Researcher: The target is a Bacteroidota thioredoxin: MVEDHEKILTLTDKNFQQQTRNKIVLIDFWASWCAPCRMMAPVLNDVAKELNGNSLVGKVNIEQYQSLAQRFGVRSIPTLILLKNGIEVNRFVGVKSKDFLLQQIGKV

The starting design is a 92-residue minibinder: GPSREEVRKFAEELIDEVEKMLKEKGGKSPALRPIIFAGNSFLDGAFTREDLFKTLFEQVKELSEEDREEVKEILRRLFRKYGLEEFIKYLD

The two are predicted to dock like this:
């Protein structure tokens, strides 16, 4: 099991608003039982290492924070949601490559 | 393929029947809501068929062999009910 890079935010009900305001955040909605989600872990670590400034990677465990999944209408995982200043600007369902995600973050 | 409403109904019926079967035996039902996410993820292309069944079997792995076989019988009946007979072969 690949551990998250130290730059990756663990998003919770308590910290979500503060951690996502005034930032660009790529959010991975995941669960421990989800094999494709585990494939995303090393990819997101690599993305986090290459990001600078106001762009960050965060993760929401849907087993623990079902209210956040419901708020964003997440019905499938992995789902990656790109927020700008707390507002969803795009989403991607399924496993995605590092280069794809960096490109999408760069367009925002 | 099945509609999203049919997948939802299938998953809800499966969960209800498994919970009822285990409750009648005095057992505790495992967490089965991951099956709903797995079904949606399969329809949306995020899960393969293998991911779907792996998720299903993971949720019931701690049950006795007898109880797992009852879950498989529930699944066979529901697959037939929803016209998904092709999936029955993956229960073995």

How does it sit?

Modeller: Binder helix 2 lies across target Trp33, Ile62 and the loop from Arg75 to Ile77. The binder's next loop and helix 3 cover target Trp33, Cys34 and Pro36. All structures and effects here are computed predictions, not measurements.

Researcher: What do P34W and N40D do together in helix 2?

Modeller: They are predicted to improve binding greatly. Binder Pro34 touches only target Trp33, whereas the broad tryptophan also reaches Ile62 and Glu63. Binder Asp40 adds a salt bridge to target Arg75. This mutant alone cannot apportion credit, and both mutations enter the baseline, the best design so far.

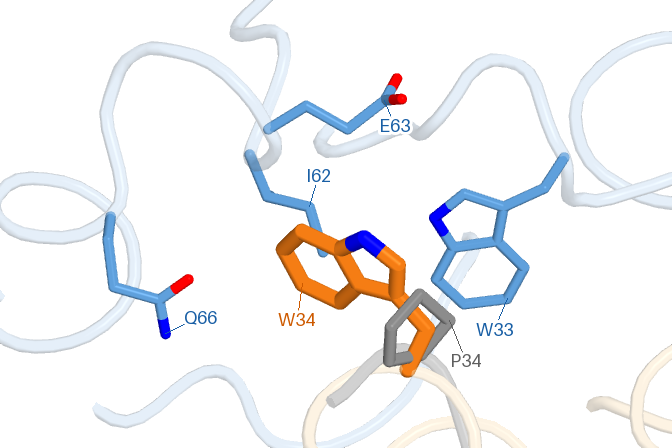
P34W beside target Trp33, Ile62, Glu63 and Gln66, with the old side chain gray, the new orange and target residues blue. Here and below, any dashes link polar atoms that lie close in one sampled model; the text counts only contacts that most of the models share.

Researcher: What about F47I in the loop, with K54H in helix 3?

Modeller: The predicted effect is strongly negative. Binder Phe47 covers target Trp33, Cys34 and Pro36, but the smaller isoleucine keeps only Pro36. Binder His54 removes a like-charge pairing with target Arg38. Lost ring packing may outweigh that relief, though neither mutation is isolated.

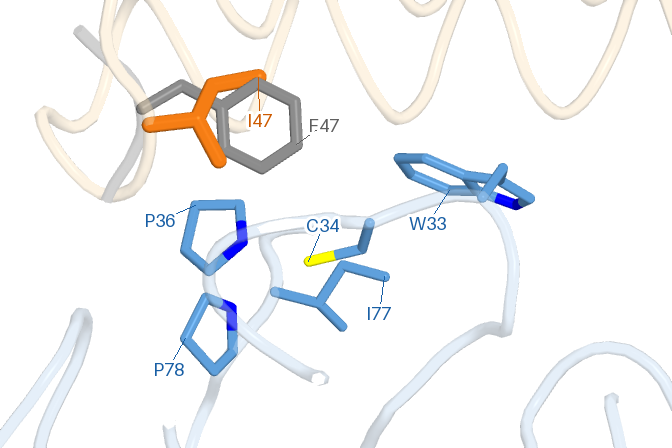
F47I with target Trp33, Cys34 and Pro36.

Researcher: And S41I in helix 2?

Modeller: It is predicted to be very harmful, leaving the binder's placement uncertain. Binder Ser41 rests against target Ser76 and hydrogen-bonds to the Ile77 backbone. Isoleucine lacks the hydroxyl and probably crowds that spot.

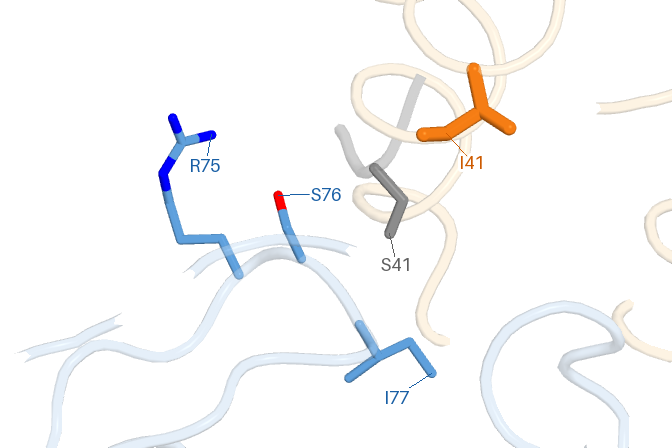
S41I overlaid on the baseline pose, near target Ser76 and Ile77.

Researcher: One helical turn along, how does D44W fare?

Modeller: It is predicted to destabilize the complex severely. In the baseline, binder Asp44 forms a salt bridge with target Arg75 and a hydrogen bond with Ser76. Tryptophan still touches Ser76 but makes neither bond.

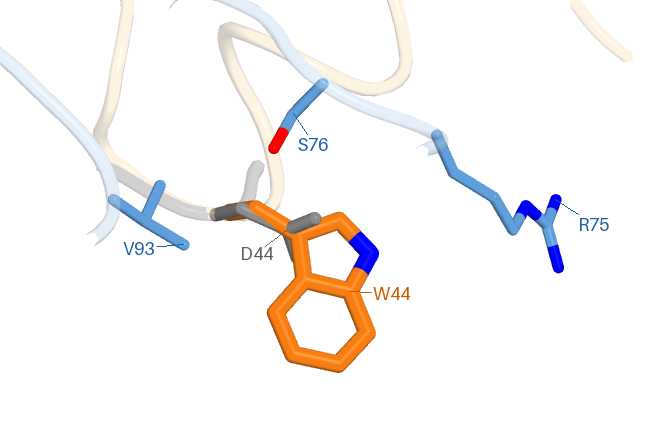
D44W with target Arg75 and Ser76.

Researcher: What does D40E do?

Modeller: The prediction is a large impairment of binding. Glutamate keeps the salt bridge to target Arg75, but the backbone hydrogen bond with Ser76 disappears. The longer side chain may hold the helix out of position.

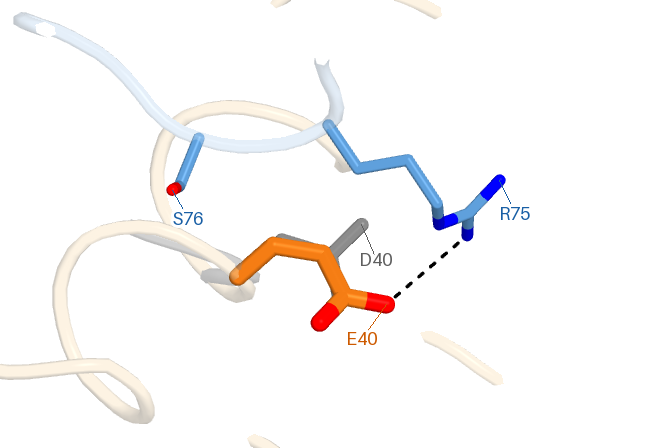
D40E beside target Arg75 and Ser76.

Researcher: Suppose S41E comes with F47H?

Modeller: The predicted effect is heavily negative, and no reliable arrangement emerges. Glutamate puts bulk and charge where serine meets the target Ile77 backbone, while histidine offers target Pro36 a smaller, more polar ring. Either could be responsible.

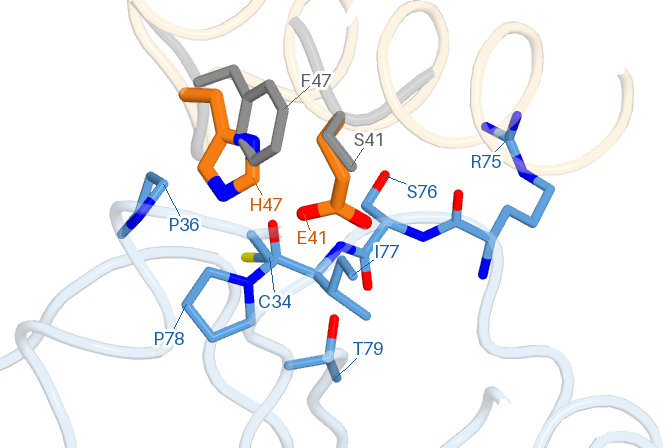
S41E and F47H overlaid on the baseline pose, near target Cys34, Pro36, Ser76 and Ile77.

Researcher: How about Q59I in helix 3?

Modeller: It is predicted to be very harmful. Binder Gln59 only grazes target Trp33, and isoleucine makes no lasting contact. Binder Phe47 also loses Trp33, so the damage may be indirect.

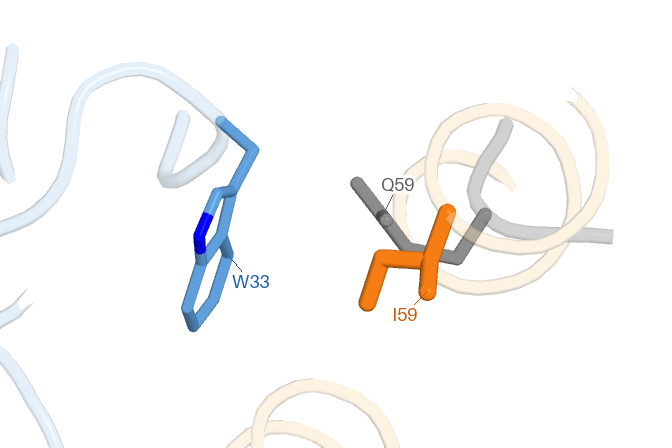
Q59I near target Trp33.

Researcher: And Q59V?

Modeller: This is predicted to be harmful, though less so. Valine does pack against target Trp33, but binder Phe47 again loses that ring. The new contact apparently fails to compensate.

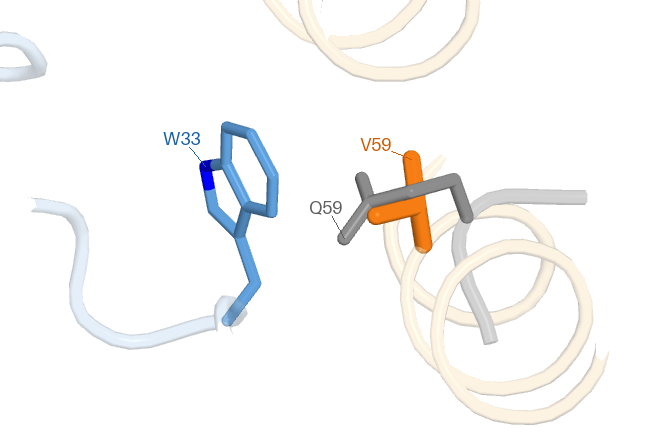
Q59V near target Trp33.

Researcher: What if Q59Y accompanies R33N in helix 2?

Modeller: The pair is predicted to impair binding substantially. Binder Tyr59 packs on target Trp33, but binder Asn33 scarcely reaches target Gln66, where the long arginine rests. Binder Asp40 also loses packing against target Arg75. The mutations' separate effects are unresolved.

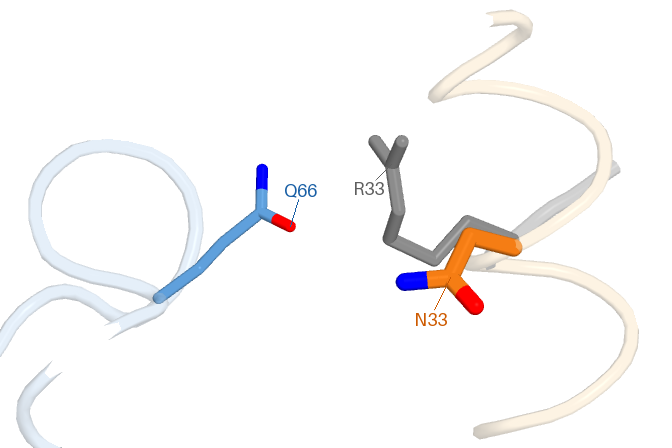
R33N near target Gln66.

Researcher: Back in helix 2, what does D44I do?

Modeller: It is predicted to destabilize the complex greatly, with no dependable pose. Like tryptophan, isoleucine cannot replace aspartate's bonds to target Arg75 and Ser76, suggesting this site needs polar chemistry.

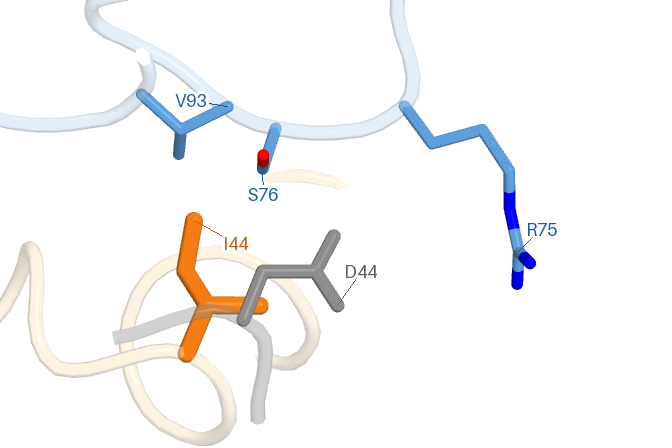
D44I with target Arg75 and Ser76.

Researcher: What happens with W34K and F37K, both in helix 2?

Modeller: Their predicted effect is strongly negative. In the baseline, binder Trp34 and Phe37 share target Trp33 and Ile62, and Phe37 extends to Val74, Arg75 and Ile77. Neither lysine holds a stable contact, and the binder shifts. Charged groups probably suit this largely nonpolar patch poorly.

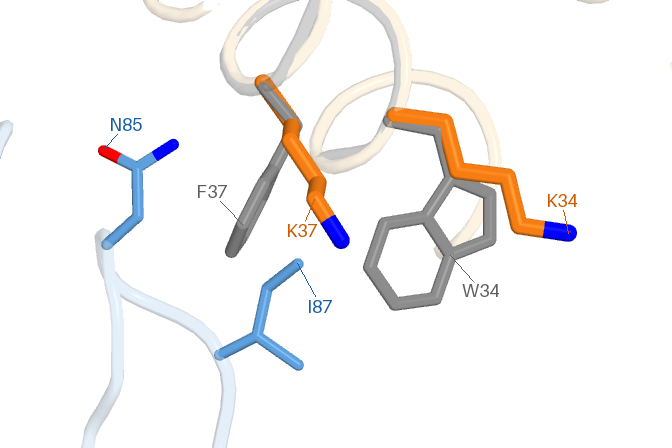
W34K and F37K near target Asn85 and Ile87, with the baseline binder overlaid on the mutant's pose.

Researcher: And D51H in helix 3?

Modeller: It is predicted to be very harmful. Both side chains touch target Pro36, so the local contact explains little. Farther away, binder Phe37 loses target Val74, and binder Asp40 loses its Arg75 packing and Ser76 hydrogen bond, perhaps through a small shift of the binder.

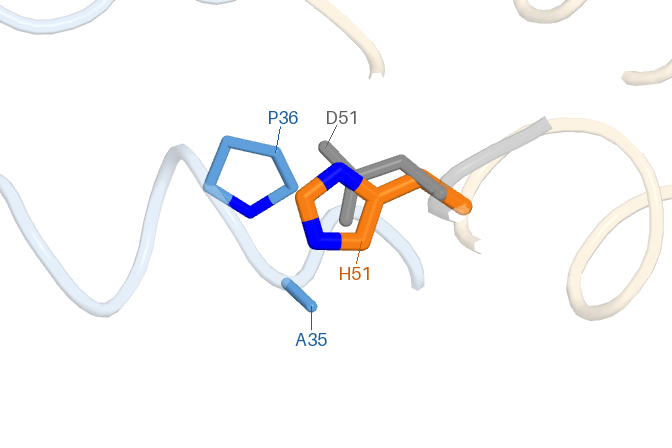
D51H beside target Ala35 and Pro36.

Researcher: How does W34L fare with A46Y in the loop?

Modeller: Binding is predicted to be greatly impaired, and the pose becomes uncertain. Leucine offers target Trp33 and Ile62 less surface than tryptophan. Tyrosine may be too large where binder Ala46 skims target Pro36, Ile77, Pro78, Val93 and Gly94. Either or both could matter.

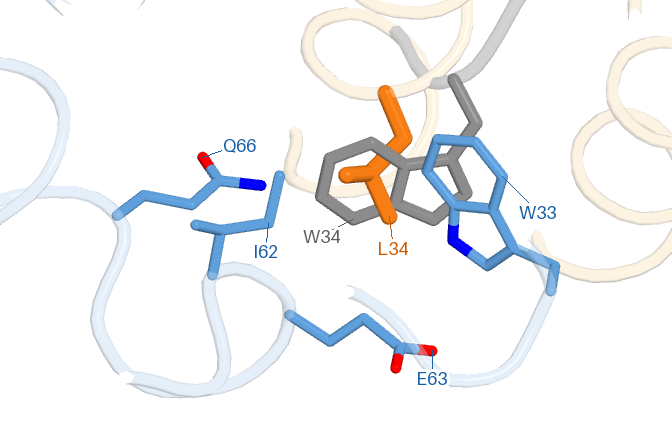
W34L with target Trp33, Ile62, Glu63 and Gln66.

Researcher: What about F37Q?

Modeller: The predicted effect is sharply negative, with no convincing placement. Glutamine substitutes a polar amide for the ring lying among target Trp33, Ile62, Val74 and Ile77, probably removing a hydrophobic anchor.

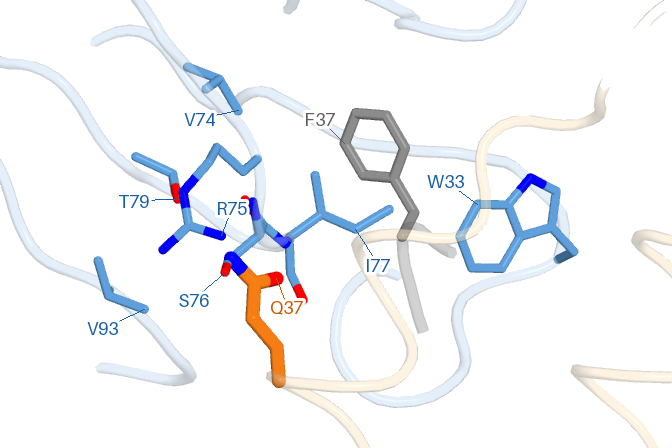
F37Q overlaid on the baseline pose, near target Trp33, Val74 and Ile77.

Researcher: And D40N, restoring the starting residue?

Modeller: It is predicted to be helpful and becomes the baseline. Asparagine gives up the salt bridge to target Arg75 but keeps the packing there and the backbone hydrogen bond with Ser76. The contacts don't explain the gain, though binder Asp44 already pairs with target Arg75, so another acid may cost more to desolvate than it returns.

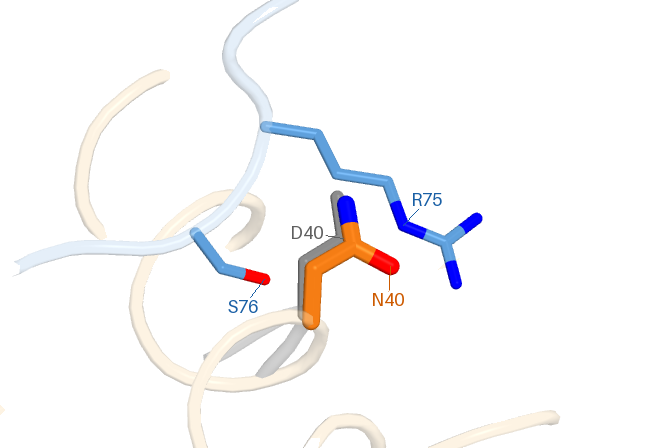
D40N beside target Arg75 and Ser76.

Researcher: On that baseline, what does F37K do alone?

Modeller: It is predicted to destabilize the complex severely, leaving the pose unresolved. Lysine gives up the ring's packing against target Trp33, Ile62 and Val74 through Ile77, and would bring a positive charge near Arg75.

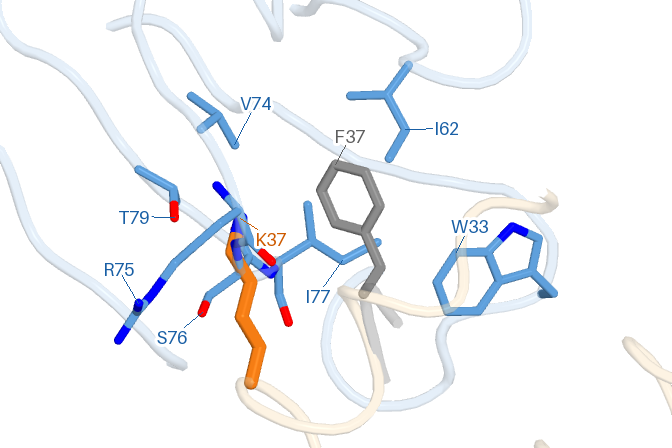
F37K overlaid on the baseline pose, near target Trp33, Ile62 and Arg75.

Researcher: And the opposite charge, F37E?

Modeller: That too is predicted to be very harmful, without a reliable pose, despite target Arg75 nearby. Neutral, positive and negative polar replacements all fare badly, which points to a need for nonpolar packing.

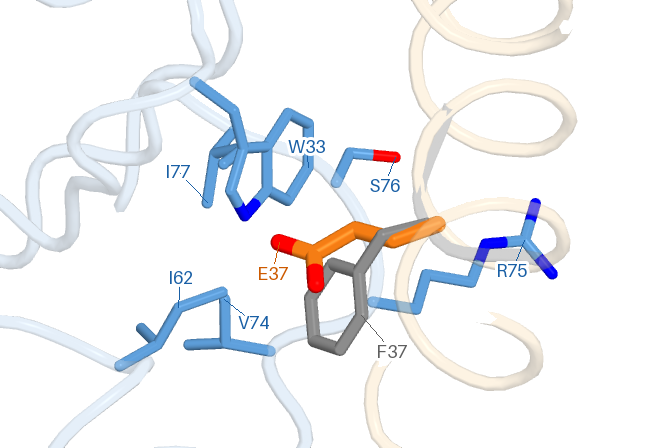
F37E overlaid on the baseline pose, near target Trp33, Ile62 and Arg75.

Researcher: What does A46V do in the loop?

Modeller: Its predicted effect is negative. Valine packs against target Val93 and Gly94, which alanine only brushes. The contacts don't account for the loss, although a branched side chain might strain the binder's loop.

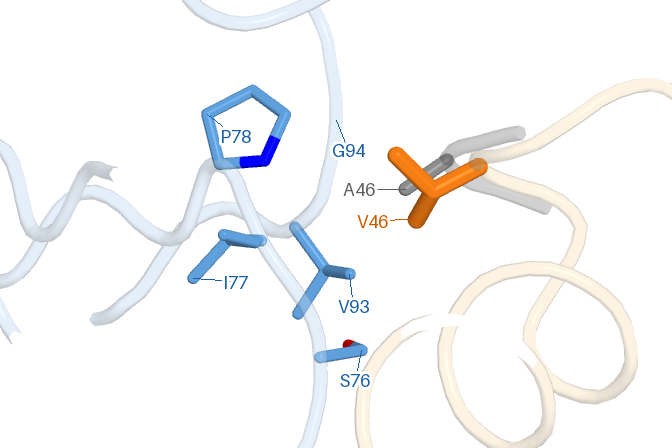
A46V with target Pro78, Val93 and Gly94.

Researcher: Which design is best overall?

Modeller: The baseline reached with D40N: GPSREEVRKFAEELIDEVEKMLKEKGGKSPALRWIIFAGNSFLDGAFTREDLFKTLFEQVKELSEEDREEVKEILRRLFRKYGLEEFIKYLD

Its interface is confidently modelled, and its predicted binding is much better than the start's. Only P34W separates them, so that mutation earns the credit. Binder Trp34 now packs against target Trp33, Ile62, Glu63 and Gln66.

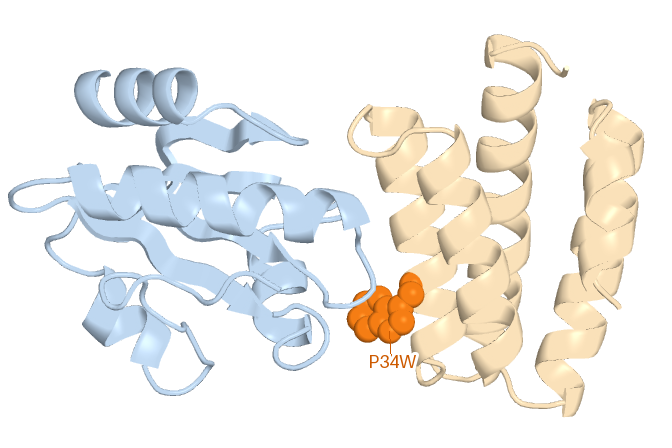
The final complex, with the target pale blue, the binder pale orange and the P34W side chain as orange spheres.

Researcher: So what does this target want from a binder?

Modeller: The predictions favor aromatic rings around target Trp33: binder Trp34 toward Ile62, Phe37 reaching the loop from Val74 to Ile77, and probably Phe47 over Cys34 and Pro36, although it is never mutated alone.

Along target Arg75, Ser76 and Ile77, they favor short polar side chains: neutral asparagine at binder position 40, serine at 41 for the backbone hydrogen bond, and aspartate at 44 for the salt bridge. At the edges, they favor keeping binder Ala46, Asp51 and Gln59.

They disfavor polar or charged residues at binder position 37, acids at 40, and bulky nonpolar groups at 41 or 44. An added contact or salt bridge does not by itself improve predicted binding, particularly when existing packing or hydrogen bonds are lost.